Redesigning a nanobody against a DUF488 protein

The target is a DUF488 domain-containing protein from a candidate division Zixibacteria bacterium. The site is mostly helical, mixing nonpolar and charged side chains, and takes in a neighbouring loop and the target's N-terminus.

Target sequence: MGTIYTAGYGSISIDLFFSLLKRQKIKILIDIRSRPYSKSRPEYRKQALEKFAGKEGIEYRFLGDKLGGRPNDGAYYHSDGSVKYQLLRKSPAYKEGIAELVALAETSDLCIMCAESLPQRCHRGFLVSETLYRMGIETRHILHEGRLIEHGKLRHEFKAGQIDLL

Starting nanobody, numbered sequentially along its chain: EVQLVESGGGLVQAGGSLRLSCVASGISSSRSIMAWYRQPPGNERDWVATIARGRIGYADSVKGRFTVSRDNAKNTLYLQMNSLEPEDTATYYCWDFPGDIWGQGTLVTVSS

Co-folded model of the target and the binder:
Amino acid sequence: MGTIYTAGYGSISIDLFFSLLKRQKIKILIDIRSRPYSKSRPEYRKQALEKFAGKEGIEYRFLGDKLGGRPNDGAYYHSDGSVKYQLLRKSPAYKEGIAELVALAETSDLCIMCAESLPQRCHRGFLVSETLYRMGIETRHILHEGRLIEHGKLRHEFKAGQIDLL
Amino acid sequence: EVQLVESGGGLVQAGGSLRLSCVASGISSSRSIMAWYRQPPGNERDWVATIARGRIGYADSVKGRFTVSRDNAKNTLYLQMNSLEPEDTATYYCWDFPGDIWGQGTLVTVSS
């Protein structure tokens, strides 16, 4: 049974990012960015990232279409442009993405990823990991200094109301 | 339509045992994750145990005392509760995901 890790690349190099993943013997990298694109960081664009992961012996999977934090459907947005996370977590796509993630983790250690370095500032933390945590499935956040922190221990650092959105 | 029906609750003395059942009926896309939750009187619903494919997890308060299991042929989720304590008194709910469906609950009362 595999461990579910999370990581955000922030400002670190792709080489350092992958060294953190390999230290944990991660086999599958799950990209949950709604838009797997970066003008300033072309090495983290979907195609480039997938190629790099393959060279490192890590399978790349894109699930941003199901687990992304900025859905295409306008029904998931407040008038000010912020996301209705309570509604998003109830969507069929989101629930299928969670089920697929758990299925992939049955036999492999995997890491879900986004761009934001801090899990408490990314939907990987306050949405995806929180969903898993509330159903009794722990996740471990990989920090850039190489330290691991369990989601259950990090939850007190989330902004007021973020977790209640679930 | 999918429906979850819990059974097996009742009154039991502290130190006793009960086995809860949750029968799933109807067509369900949602067999990958099933869980037990409980709601103590006047409190919020708390996670108890999950079975998700090969993964089994327990809340710290029930580890070593409760066992979750699943019979796929009967579409039934079980919770074996041993060494029951008054603090285990709650309505116990079965939950199915990704269907996000709850049963109506079964009451467990543990008397000292």

All structures and binding outcomes here are computed predictions, with no laboratory measurement behind them. Every change is in the binder, and each variant is made from and compared with the best design so far.

1. Problem: Pro98 in CDR3 rests against target Lys95 and Ala99. What does Pro98Met do? Solution: The variant is predicted to bind better and is carried forward. Met98 lies along target Lys95 and Glu96, and its backbone hydrogen-bonds to Lys95, perhaps using the amide hydrogen that proline lacks. Binder Gly54 also gains a backbone bond to target Glu106.

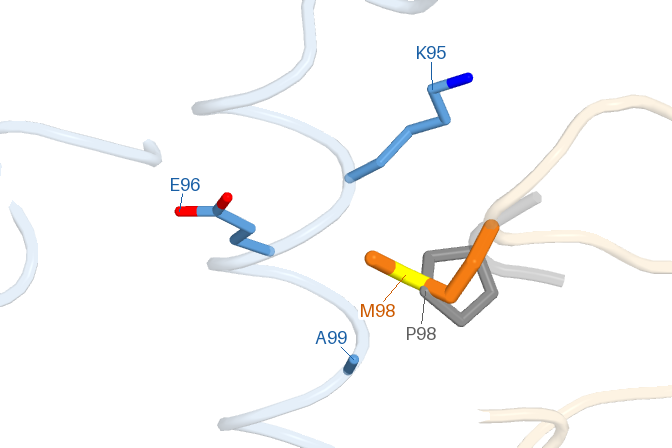
Pro98Met beside target Lys95, Glu96 and Ala99, with the old side chain gray, the new one orange and target residues blue. Each close-up shows one of several predicted models, with close polar atoms joined by dashes; the text counts only contacts that most of the models share.

2. Problem: Ser32 in CDR1 grazes target Ala99, while Arg53 in CDR2 lies against target Val102, Ala103 and Glu106, forming a salt bridge with the last. How does Ser32Thr/Arg53Lys fare? Solution: It is predicted to bind worse. Thr32 stays marginal, and Lys53 loses the salt bridge and the Val102 contact. Lysine's shorter reach may be responsible, though neither change is tested alone.

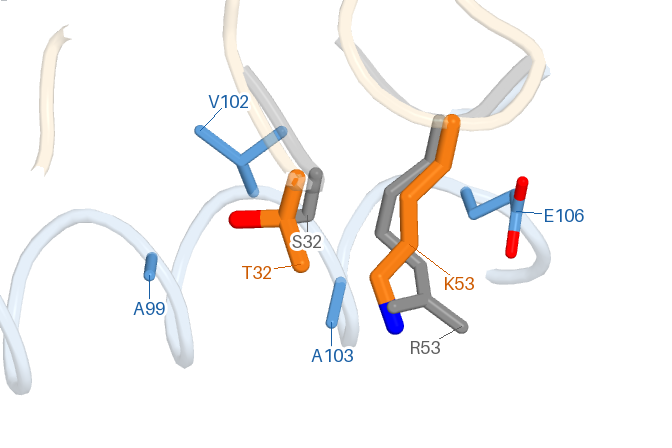
Ser32Thr/Arg53Lys with target Ala99, Val102, Ala103 and Glu106.

3. Problem: Ile33 in CDR1 covers target Ala99, Val102 and Met135, and Gly57 in CDR2 just reaches target Gly136. What follows from Ile33Ser/Gly57Ala? Solution: Predicted binding is far worse. Ala57 remains peripheral, and Ser33 only brushes Met135. A small polar side chain probably leaves this nonpolar patch poorly covered, although Ala57 may contribute.

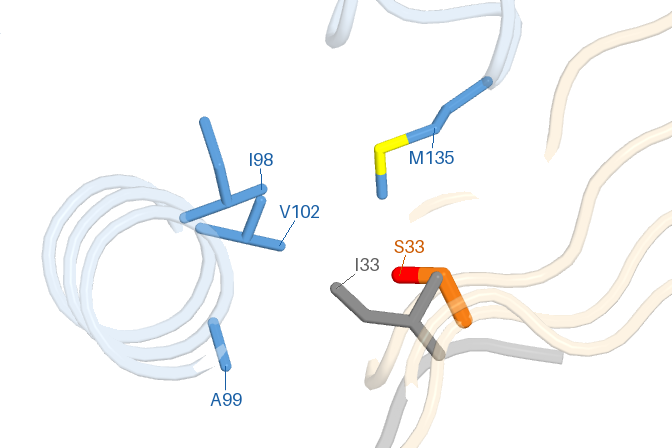
Ile33Ser with target Ile98, Ala99, Val102 and Met135.

4. Problem: Gly57 skims target Gly136, and Asp100 in CDR3 lightly touches target Lys90 and Lys95. What about Gly57Tyr/Asp100Arg? Solution: This pair is predicted to bind far worse, and the nanobody cannot be placed reliably. Tyrosine might crowd the loop, or the lysines might repel arginine, but there are no dependable contacts to check.

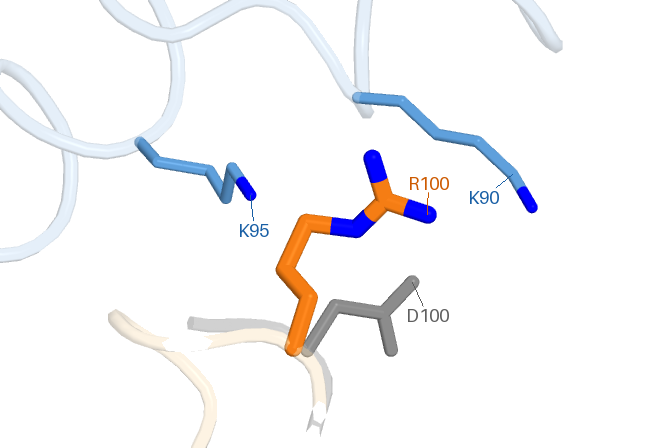
Asp100Arg, overlaid on the earlier design's pose, with target Lys90 and Lys95.

5. Problem: Arg55 in CDR2 leans on target Met1 and Ile137 and hydrogen-bonds to the backbone of target Gly2. What does the charge reversal Arg55Glu do? Solution: Predicted binding is about the same, and the change is not kept. Glu55 finds no lasting partner, while framework Tyr37 and Trp47 gain bonds to the backbones of target Arg134 and Met135, which may compensate.

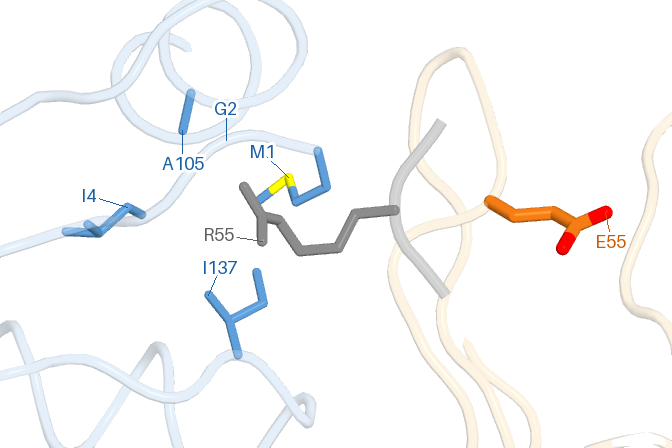
Arg55Glu with target Met1, Gly2 and Ile137.

6. Problem: Phe97 in CDR3 nestles against target Lys95, Ile98 and Met135. How does Phe97Asn compare? Solution: The variant is predicted to bind far worse. Asn97 makes only glancing contact with target Lys95, Ile98 and Ala99, suggesting that this spot needs a large, mostly nonpolar side chain.

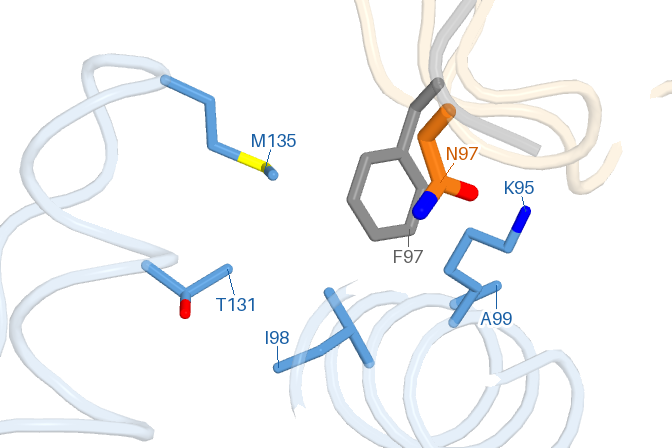
Phe97Asn with target Lys95, Ile98, Ala99 and Met135.

7. Problem: Thr50 in CDR2 hydrogen-bonds to the backbone of target Met135, a residue that binder Phe97 also touches. What comes of Thr50Gly/Phe97Tyr? Solution: Far worse binding is predicted. Tyr97 keeps the ring's contacts and adds target Thr131, but Gly50 hardly reaches Met135. The missing threonine hydrogen bond is a plausible cause, though this pair alone cannot establish it.

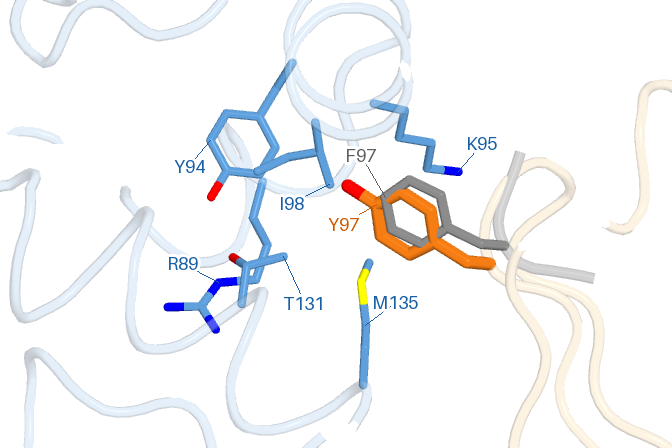
Phe97Tyr with target Lys95, Ile98, Thr131 and Met135.

8. Problem: Thr50 and Arg55 bond to the target backbone at Met135 and Gly2, respectively. What happens with Thr50Val/Arg55His? Solution: It is predicted to bind far worse, with no trustworthy bound arrangement. Valine resembles threonine in shape but lacks its hydroxyl. Since position 55 tolerates glutamate, suspicion falls on that missing hydroxyl, without clearing histidine.

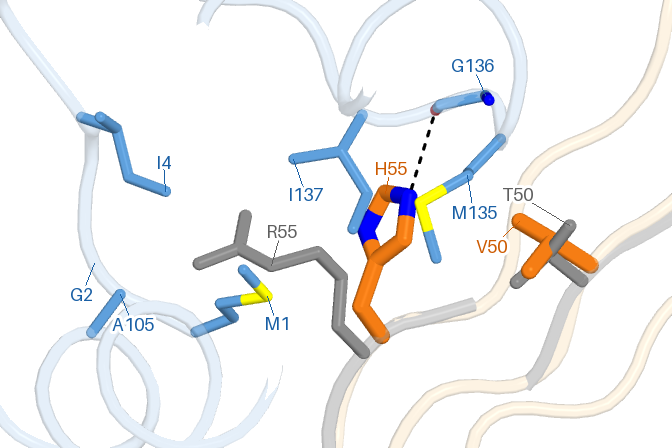
Thr50Val/Arg55His with target Met1, Gly2, Met135 and Ile137.

9. Problem: The backbones of binder Gly54 and Met98 bond to target Glu106 and Lys95, respectively. What is the effect of Gly54Tyr/Met98Asn? Solution: Binding is predicted to be far worse, and the nanobody's placement is uncertain. A bulky ring in CDR2 or the loss of methionine's packing could be responsible, but the two cannot be separated.

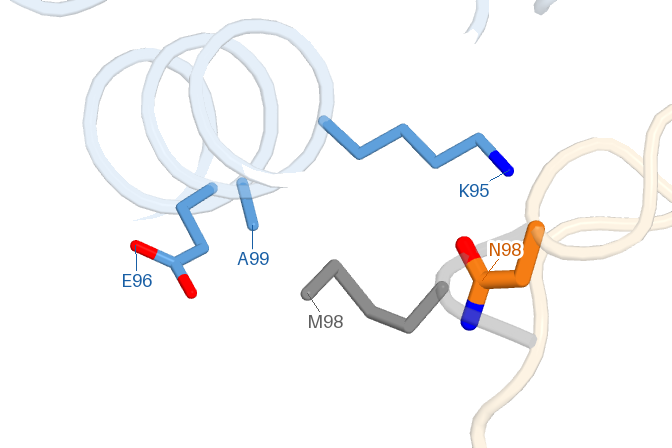
Met98Asn with target Lys95, Glu96 and Ala99.

10. Problem: Gly54 meets target Glu106 through its backbone. Does Gly54Gln make a difference? Solution: Predicted binding is essentially unchanged, so glycine stays. Gln54 preserves the backbone bond and rests against Glu106. There seems to be room for a side chain, though this extra contact brings no evident gain.

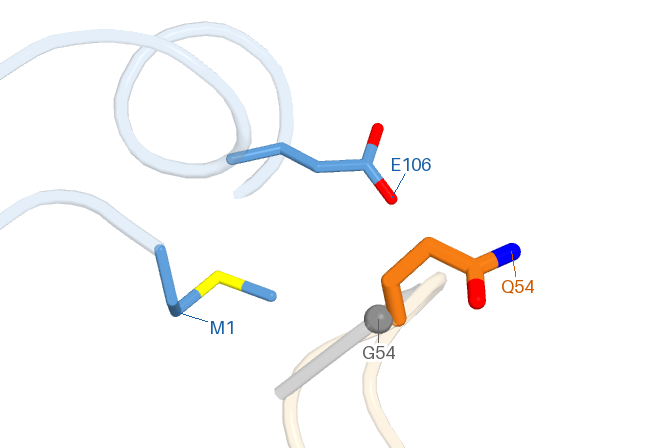
Gly54Gln with target Met1 and Glu106.

11. Problem: Gly54 bonds to target Glu106, and Phe97 sits against target Lys95, Ile98 and Met135. How does Gly54Ser/Phe97Tyr fare? Solution: It is predicted to bind better and becomes the best design so far. Ser54 keeps the backbone bond and adds a side-chain hydrogen bond to Glu106, while binder Arg53 loses its salt bridge there. Tyr97 retains the ring's contacts. The serine hydroxyl may explain the gain, but neither change is isolated. Tyrosine's acceptance here also points to Thr50Gly as the likelier trouble in variant 7.

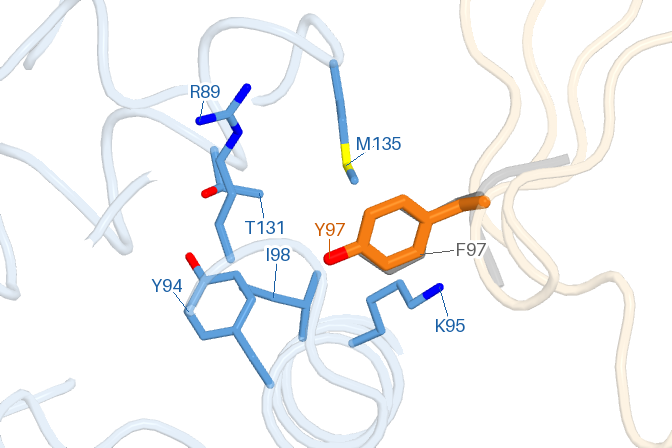
Phe97Tyr with target Tyr94, Lys95, Ile98 and Met135.

12. Problem: Asp100 now only brushes target Lys95. What does Asp100Gln bring? Solution: The variant is predicted to bind worse, even though Gln100 sits more closely against Lys95. Removing a negative charge near the target's lysines may cost more than the packing returns.

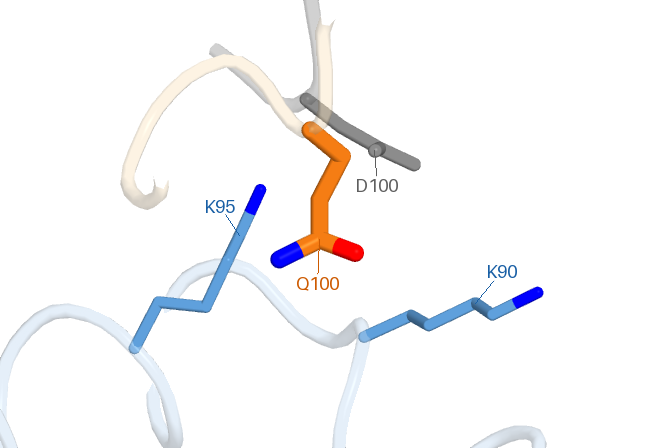
Asp100Gln with target Lys90 and Lys95.

13. Problem: Ile33 contacts target Ala99 and Met135. What does Ile33Lys do? Solution: Far worse binding is predicted, and no reliable complex emerges. Burying a charge against this nonpolar patch is probably costly, in keeping with the earlier serine variant.

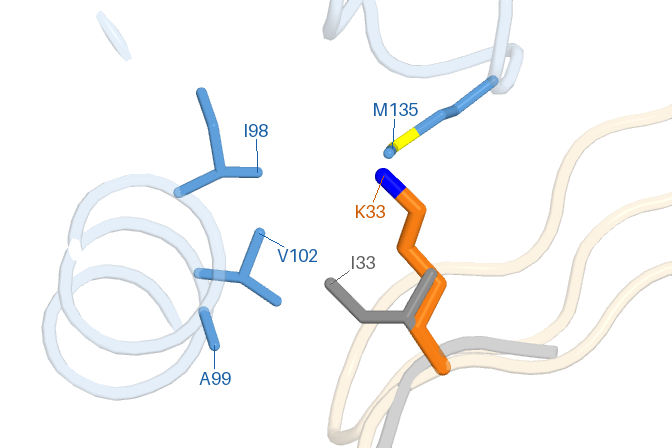
Ile33Lys, overlaid on the earlier design's pose, with target Ala99, Val102 and Met135.

14. Problem: Gly99 and Asp100 in CDR3 both graze target Lys95. How does Gly99Asn/Asp100Glu compare? Solution: This pair is predicted to bind worse. Glu100 forms a salt bridge with Lys95, but Asn99 has no stable target partner, and binder Arg53 loses its packing against target Val102 and Glu106. The loop may need glycine's flexibility or aspartate's shorter length.

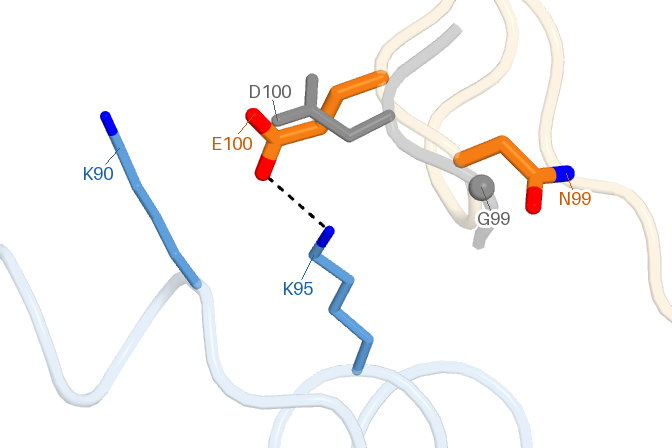
Gly99Asn/Asp100Glu with target Lys90 and Lys95.

15. Problem: Tyr97 lies against target Lys95, Ile98 and Met135. What follows from Tyr97Met? Solution: Predicted binding is worse. Met97 touches the same residues, so its partners do not explain the drop. A flat, rigid ring may fill the space better than a flexible chain.

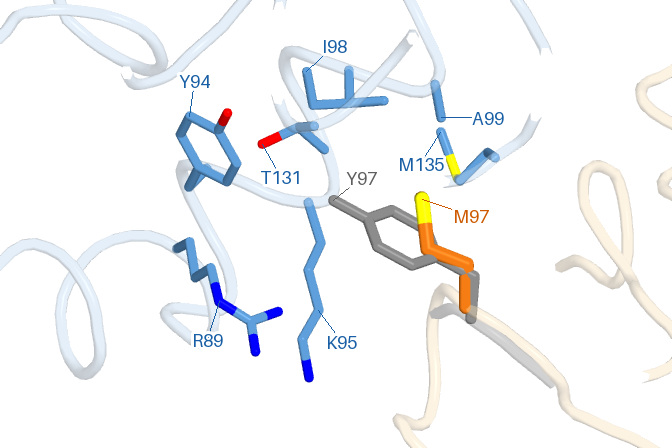
Tyr97Met with target Lys95, Ile98 and Met135.

16. Problem: Arg53 stretches across target Val102, Ala103 and Glu106. What happens with Arg53Asp? Solution: It is predicted to bind worse. Asp53 keeps only the Glu106 contact, bringing like charges together. Repulsion and a shorter reach probably both contribute.

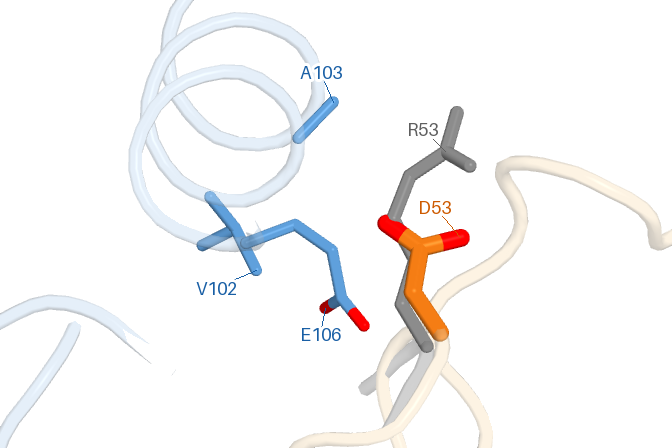
Arg53Asp with target Val102, Ala103 and Glu106.

The best design overall is variant 11, which carries Gly54Ser/Phe97Tyr/Pro98Met. It is predicted to bind far better than the starting nanobody, with a confidently modelled interface.

Final sequence: EVQLVESGGGLVQAGGSLRLSCVASGISSSRSIMAWYRQPPGNERDWVATIARSRIGYADSVKGRFTVSRDNAKNTLYLQMNSLEPEDTATYYCWDYMGDIWGQGTLVTVSS

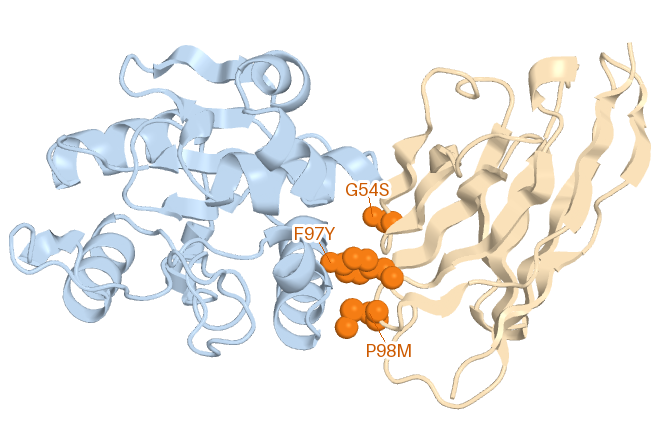
The whole final complex, with the target pale blue, the binder pale orange and side chains that differ from the start as orange spheres.

Against this target, the predictions favor nonpolar cover around target Met135, supplied by binder Ile33, framework Trp47 and an aromatic ring at 97. They also favor keeping binder Thr50, whose hydroxyl bonds to the Met135 backbone. Around this core, they favor binder Met98 along target Lys95 and Glu96, the long Arg53 across target Val102 to Glu106, and Ser54, tested alongside Tyr97, bonding to target Glu106. Binder position 55 tolerates a charge reversal, while Gly99 and Asp100 are best left alone.

The changes to avoid in the binder are polar or charged residues at 33, removal of the hydroxyl at 50 or the ring at 97, and an acid at 53 facing target Glu106.